# Side-chain replacements in a minibinder against a DUF924 protein

The target is a DUF924 domain-containing protein from Alphaproteobacteria.

Target sequence: MNITDNLLKFWFETSDLKEVVKKREIWFKSEHAFDAAIRDQFLTACEAAMAGRLEKLKDDTAGCLALTLLLDQCPRNLFRHTAQAYAADARARDVARHALAQGYDTNVSPWHRVFFYLPFEHSEDLSDQDLSVELFTRLGIISSLEAAEGHREVIARFGRFPYRNGALGRTNTPDEVEFLKNSPPWGKPRAEIDFIQDQKDRSRETKGRVA

Starting binder sequence: VDDDDDDDFDDRMRRRLRRFARRERRNWFRFYPFAGDDADEFFDRFVERVLDRVRRGLLLADFED

Computed backbone of the complex, before any changes:
Amino acid sequence: MNITDNLLKFWFETSDLKEVVKKREIWFKSEHAFDAAIRDQFLTACEAAMAGRLEKLKDDTAGCLALTLLLDQCPRNLFRHTAQAYAADARARDVARHALAQGYDTNVSPWHRVFFYLPFEHSEDLSDQDLSVELFTRLGIISSLEAAEGHREVIARFGRFPYRNGALGRTNTPDEVEFLKNSPPWGKPRAEIDFIQDQKDRSRETKGRVA
Amino acid sequence: VDDDDDDDFDDRMRRRLRRFARRERRNWFRFYPFAGDDADEFFDRFVERVLDRVRRGLLLADFED
């Protein structure tokens, strides 16, 4: 059983790219069980992709989508709060550009297409952010466009994602310190997200599990 | 809620988008403690950009929420 089919089945609950897949809220949450499942099944493949050993996957739609996930998504689940989470982002963009040039994104359902476009949303380059907003505008999923617009505004304002500064060893400017007090959760360091989730879990456990 | 200003397409679209935002805020992947004024200000700008795109034909009025 090949890595492409295994990853696509895991991520989308089917490896058949002709199926119209649904949004999975788990993709956008920071949950230990999901991260652990990615580690148990895909750590070796992710490391191979990051090392440049899986470039042949980009020769068709399914392989290219899987490679994009291994370079853009899996590192974020596996290496949270470290520079390694972002280390393959430039390669992910190159793979995504190849997918666009080949038209692979037009061969899949809207929630598959999101993952071909996310590498551009994750870029600290404003021209990549312009492309991201264009692609998500054409896609027409409003929640995805909202996320793309939010990411572009951050890059337009700061030239970088301030919530990566800790992981990348970058010093916050005073304006970035103020921004980080109220940034959306998609930009929070994992330790802060985990602390907030732990407070929610303790509150829910006190109320719901007493029964 | 019916709005007596049915001739104002923009107001109907703003109401649709704000209903969407209320729905999304009930989801756990948006942090309620940090959905303060900055999130509201961003969303107001986003709503206006969506309306502008719809008027310019860059986004269809019946787009998926």
């Amino acid at each position: 059983m090949n890595i492409t089919d295994n990853l696509l089945k895991f991520w989308f609950e089917t490896s058949d790219l002709k199926e119209v897949v649904k949004k999975r809220e788990i993709w956008f949450k920071s949950e230990h069980a999901f991260d652990a499942a990615i580690r148990d099944q895909f750590l070796t493949a992710c490391e191979a992709a990051m090392a440049g050993r899986l470039e042949k996957l980009k020769d068709d739609t399914a392989g290219c989508l899987a490679l994009t996930l291994l370079l853009d998504q899996c590192p974020r689940n596996l290496f949270r709060h470290t520079a390694q989470a972002y280390a393959a982002d430039a390669r992910a963009r190159d793979v995504a550009r190849h997918a666009l040039a080949q038209g692979y994104d037009t061969n899949v359902s809207p929630w598959h297409r999101v993952f071909f476009y996310l590498p551009f949303e994750h870029s600290e380059d404003l021209s990549d952010q312009d492309l991201s907003v264009e692609l998500f505008t054409r896609l027409g999923i409003i929640s995805s466009l909202e996320a793309a617009e939010g990411h572009r505004e951050v890059i337009a304002r700061f030239g970088r994602f301030p919530y990566r500064n800790g992981a990348l060893g970058r010093t916050n400017t005073p304006d970035e310190v103020e921004f980080l007090k109220n940034s959306p959760p998609w930009g929070k360091p994992r330790a802060e997200i985990d602390f907030i989730q732990d407070q929610k879990d303790r509150s829910r456990e006190t109320k719901g599990r007493v029964a | 809620v019916d709005d007596d200003d049915d001739d104002d397409f923009d107001d109907r679209m703003r109401r649709r988008l704000r209903r969407f935002a209320r729905r999304e805020r009930r989801n756990w992947f948006r942090f309620y403690p940090f959905a303060g004024d900055d999130a509201d200000e961003f969303f107001d700008r986003f709503v206006e950009r969506v309306l502008d795109r719809v008027r310019r034909g860059l986004l269809l009025a019946d787009f998926e929420d």

All structures and outcomes described here are computed, and none has been measured.

1. The first variant is F29T + R49W. Binder F29 rests against target F28, and R49, in the binder's second helix, forms salt bridges with target E149 and E153. Predicted binding is much weaker, and the starting design is kept. No reliable pose emerges. Losing a positive charge beside two glutamates is a plausible cause, although the replacements are not tested separately.

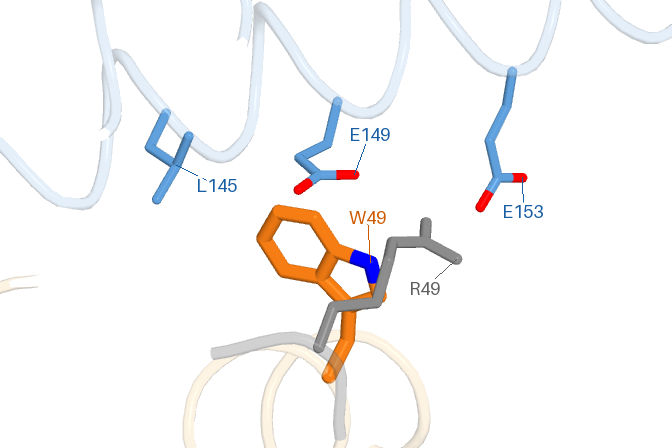
R49W is overlaid on the earlier pose near target L145, E149 and E153, with the old side chain gray, the new one orange and target residues blue. These views use one predicted model apiece and draw its polar contacts as dashes; the text follows the consensus of the predictions, so the two can differ.

2. In E24R + F42M, binder E24 gives up a salt bridge with target K23, and F42 a seat against target E146, E149, G150 and E153. Predicted affinity decreases, so neither is adopted. The binder's placement is uncertain. Flexible methionine may cover this helical surface less well than a flat ring, but either replacement could be responsible.

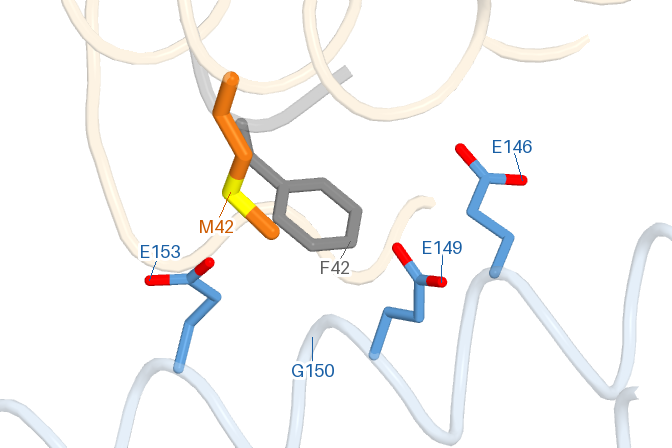
F42M is shown with target E146, E149, G150 and E153.

3. R30Q + F63K alters two binder loop residues: R30 pairs with target E146, and F63 lies against target I142. The modelled interaction gets much weaker, and the variant is dropped. There is no dependable pose to inspect, but lysine probably suits the nonpolar I142 poorly, and glutamine cannot preserve the ion pair.

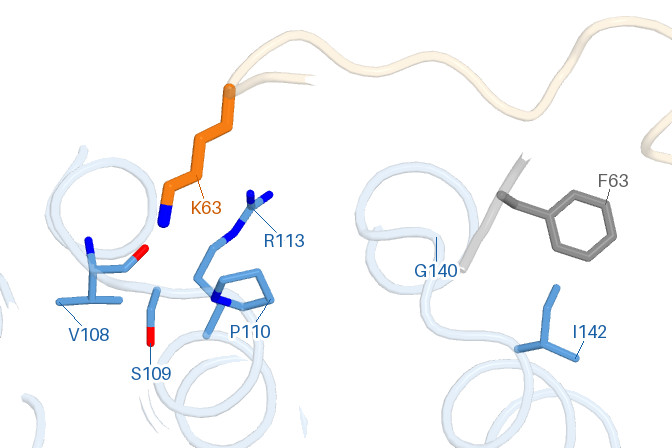
F63K is overlaid on the earlier pose near target P110, R113, G140 and I142.

4. F29S alone removes the binder ring that contacts target F28. Predicted binding is essentially unchanged, and the starting design stays. The pose shifts, with serine hydrogen-bonding to the F28 backbone and binder R30 settling against that residue. The ring seems dispensable, which points tentatively to R49W as the larger problem in variant 1.

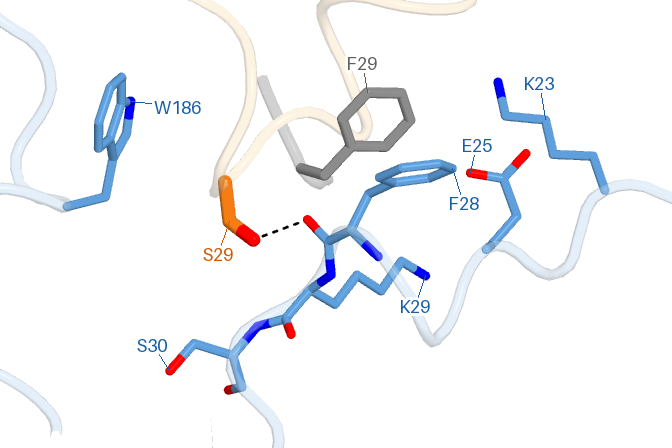
F29S is shown with target residues including K23, F28 and W186.

5. L17A + F63V shortens two binder side chains at target I142, which L17 grazes and F63 contacts fully. The pair is computed to be strongly unfavorable and is discarded. The complex has no well-defined pose. Both replacements remove nonpolar surface, so poorer coverage of I142 is a reasonable explanation.

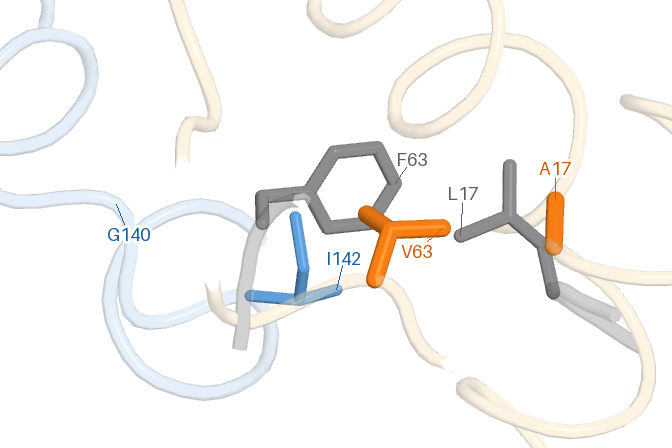
F63V and L17A are overlaid on the earlier pose beside target G140 and I142.

6. L17V + F42D changes the binder leucine at the edge of target I142 and the ring spanning target E146 to E153. Predicted binding is sharply reduced, leaving the starting design in place. No convincing pose is found. Aspartate would bring negative charge among three target glutamates, a likely penalty, though L17V may contribute.

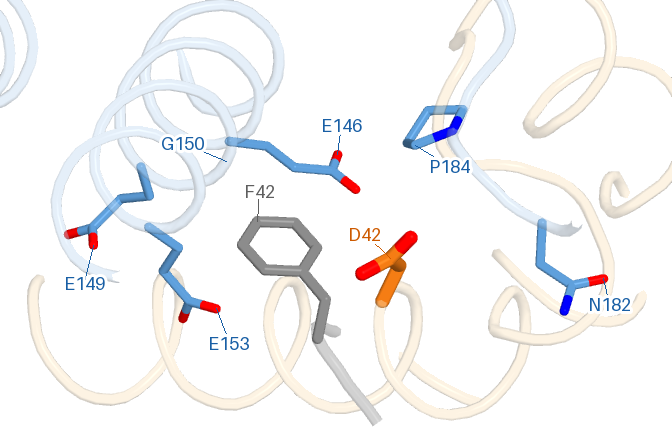
F42D is overlaid on the earlier pose near target E146, E149, G150 and E153.

7. D62V replaces a residue in the binder's C-terminal loop that has no consistent target contact. Predicted affinity increases, and this becomes the best design so far. V62 lies against target G140 and makes backbone-to-backbone hydrogen bonds with G140 and I142. Binder A61 gains contact with target I142 and binder E64 with target W111, while binder R53 loses its hydrogen bond to target T137. Valine favors an extended backbone and may help the tail align with the target.

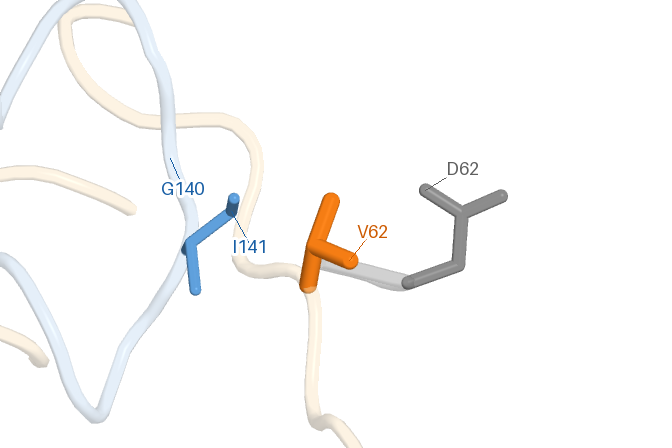
D62V is shown beside target G140 and I141, with the old binder overlaid on the new pose.

8. R30P acts on a binder arginine that no longer has a steady target partner. Predicted binding is weaker, so arginine stays. Proline contacts target F28, but binder E64 loses its contact with target W111. Proline's restricted backbone may disturb the loop and, indirectly, the wider fit.

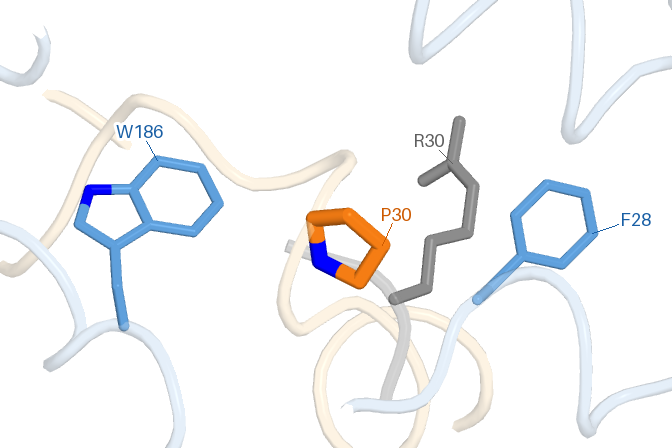
R30P is shown near target F28 and W186, with the old binder overlaid on the new pose.

9. L60T + E64D changes binder L60, which skims target G140, and E64, which rests on target W111. The modelled interaction gets stronger, and both replacements are carried forward. T60 remains peripheral. D64 keeps the W111 contact and adds a salt bridge with target K23 and a hydrogen bond to target S143. The shorter acid may fit these partners better, but its effect is not separated from that of L60T.

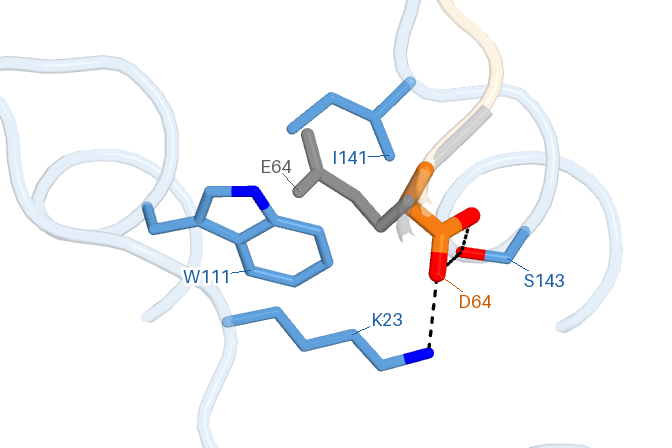
E64D is shown with target K23, W111, I141 and S143.

10. F31T + D64E replaces a binder ring with no regular target contact and lengthens the acid that meets target K23, W111 and S143. Predicted binding is about the same, and variant 9 remains the best design so far. T31 finds no steady partner. E64 holds W111 and S143 but not K23, and binder V62 loses a contact with target I141. The K23 salt bridge therefore appears optional, unless F31T offsets its loss.

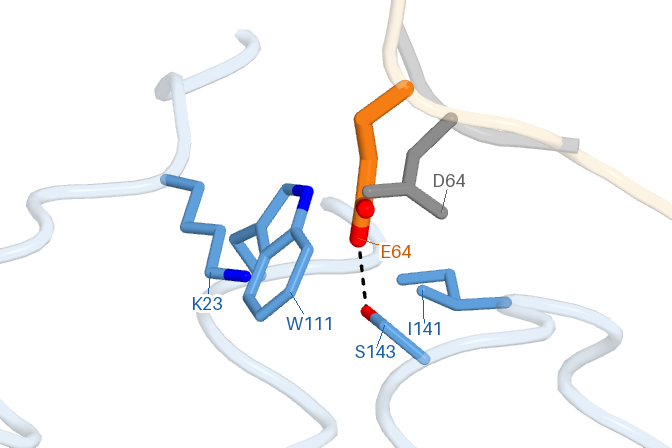
D64E is shown with target K23, W111, I141 and S143.

11. F34R + A35S changes two binder loop residues that lightly touch target N182. Predicted affinity decreases greatly, and neither is retained. The pose shifts, S35 still only brushes N182, and R34 sits close to target R157. Repulsion between the arginines may contribute, suggesting that positive charge does not suit every part of this surface.

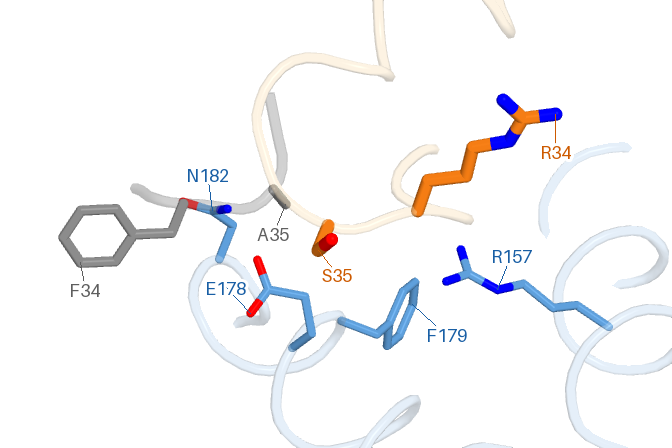
F34R and A35S are shown near target R157, E178, F179 and N182, with the old binder overlaid on the new pose.

12. L58Y + F63W enlarges binder L58, at the margin of target T137, and F63, on target I142. Predicted binding is effectively unchanged, so the pair is not taken up. Y58 only grazes target T137 and R138. W63 maintains the I142 contact, while binder L17 loses it. Together with variants 3 and 5, this suggests a preference for a large aromatic residue at 63.

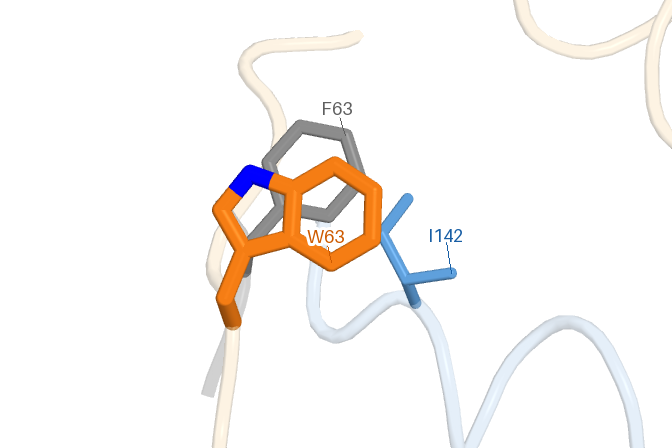
F63W is shown against target I142.

13. F31R puts a charge at a binder loop position with no persistent target contact. The replacement is computed to be unfavorable and is set aside. Arginine makes only a glancing contact with target P184, and the contacts do not explain the result.

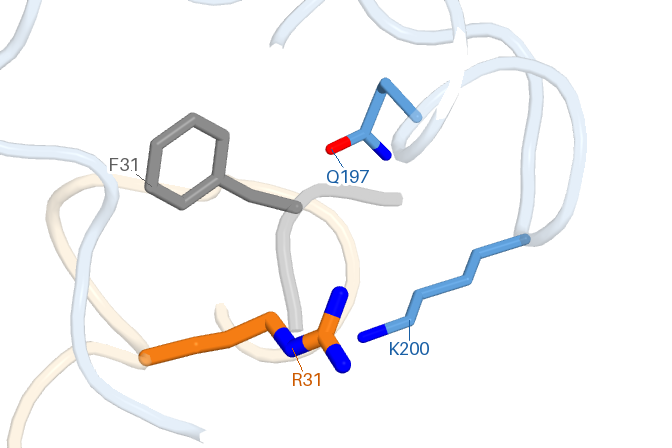
F31R is shown near target Q197 and K200, with the old binder overlaid on the new pose.

14. L59A trims a binder leucine that lies against target T137 and G140. Predicted binding is far weaker, and leucine is kept. The binder has no reliable pose. Because this is a single replacement, it directly implicates L59, whose nonpolar bulk probably anchors the start of the tail.

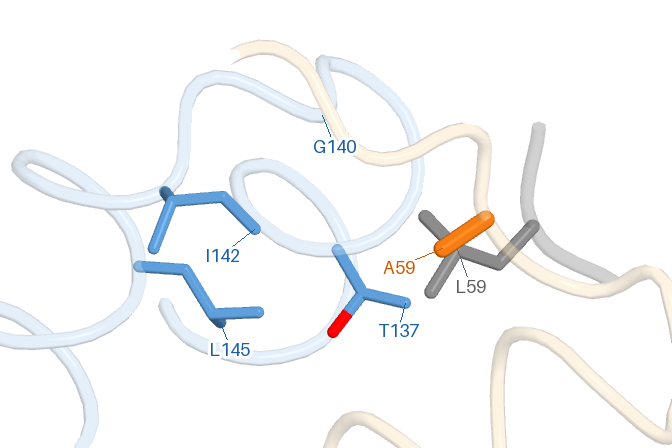
L59A is shown with target T137, G140, I142 and L145.

15. Y32W + F42N alters binder Y32, in slight contact with target N182, and F42, which covers target G150 and the surrounding glutamates. The modelled interaction weakens greatly, and the variant is discarded. Its pose is unresolved. Methionine, aspartate and asparagine at 42 all accompany predicted losses, suggesting that the ring matters, though each comes with a second replacement.

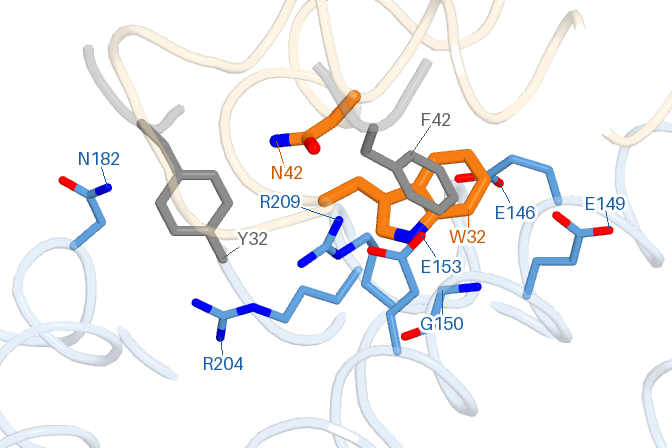
Y32W and F42N are overlaid on the earlier pose near target E146, E149, G150, E153 and N182.

16. E24R + Y32S changes binder E24, now close to the like-charged target E146, and Y32, which brushes target N182. Predicted binding is improved, and both replacements are kept. R24 forms a salt bridge with E146, S32 skims target P184, and binder P33 gains contacts with target G150 and W186. Binder L17, F43 and V62 lose contacts with target I142, E146 and I141, respectively. Turning repulsion into attraction may help, as may the room left by the smaller serine, but neither effect is isolated. E24R also appears in variant 2, so that predicted loss may reflect F42M or the different starting pose.

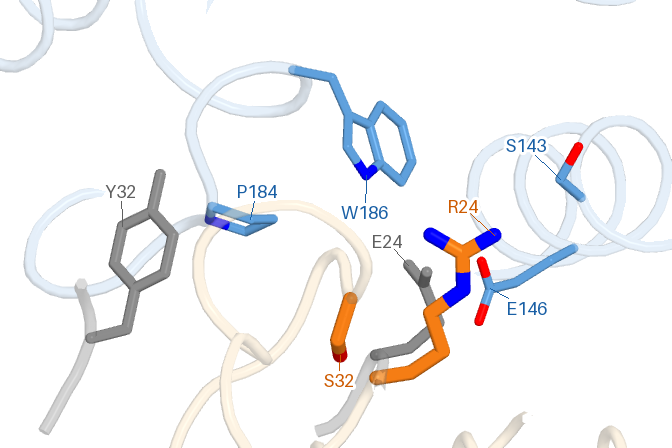
Y32S and E24R are shown with target S143, E146, P184 and W186, with the old binder overlaid on the new pose.

Variant 16 is the best design overall. It carries E24R + Y32S + L60T + D62V + E64D, has a confidently modelled interface, and its predicted binding is much stronger than that of the starting design.

Final binder sequence: VDDDDDDDFDDRMRRRLRRFARRRRRNWFRFSPFAGDDADEFFDRFVERVLDRVRRGLLTAVFDD

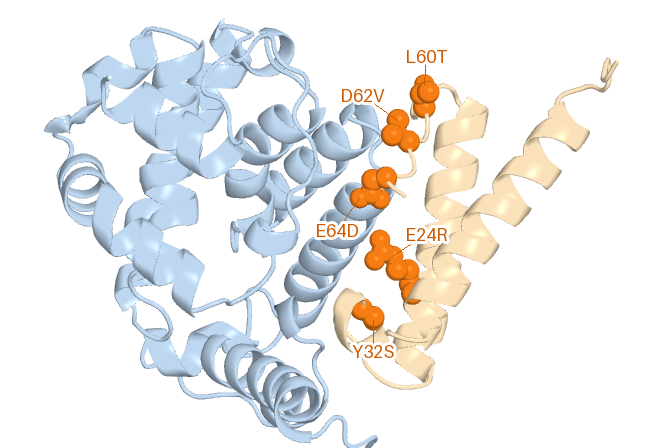
The final complex is shown with the target pale blue, the binder pale orange and side chains that differ from the start as orange spheres.

The predictions favor nonpolar coverage around target I142 and L145, supplied by binder F20, F46, V50, L59, A61 and F63. Leucine at 59 has the most direct support, and position 63 appears to accept phenylalanine or tryptophan. The tail is best served by valine rather than aspartate at 62, where its backbone pairs with target G140 and I142. Either acid at 64 can reach target W111 and S143.

Along the target helix bearing E146, E149 and E153, the predictions favor a phenylalanine at binder 42 over G150 and arginines at 24, 45, 49 and 53 to pair with the glutamates. This evidence comes from combined replacements and modelled contacts. Binder P33 and F34 extend the nonpolar contact to target W186 and F179.

The predictions argue against shrinking binder 59 and against proline at 30 or arginine at 31. Less directly, they disfavor a small or charged residue at 63, loss of the ring at 42 or the charge at 49, and arginine at 34 beside target R157.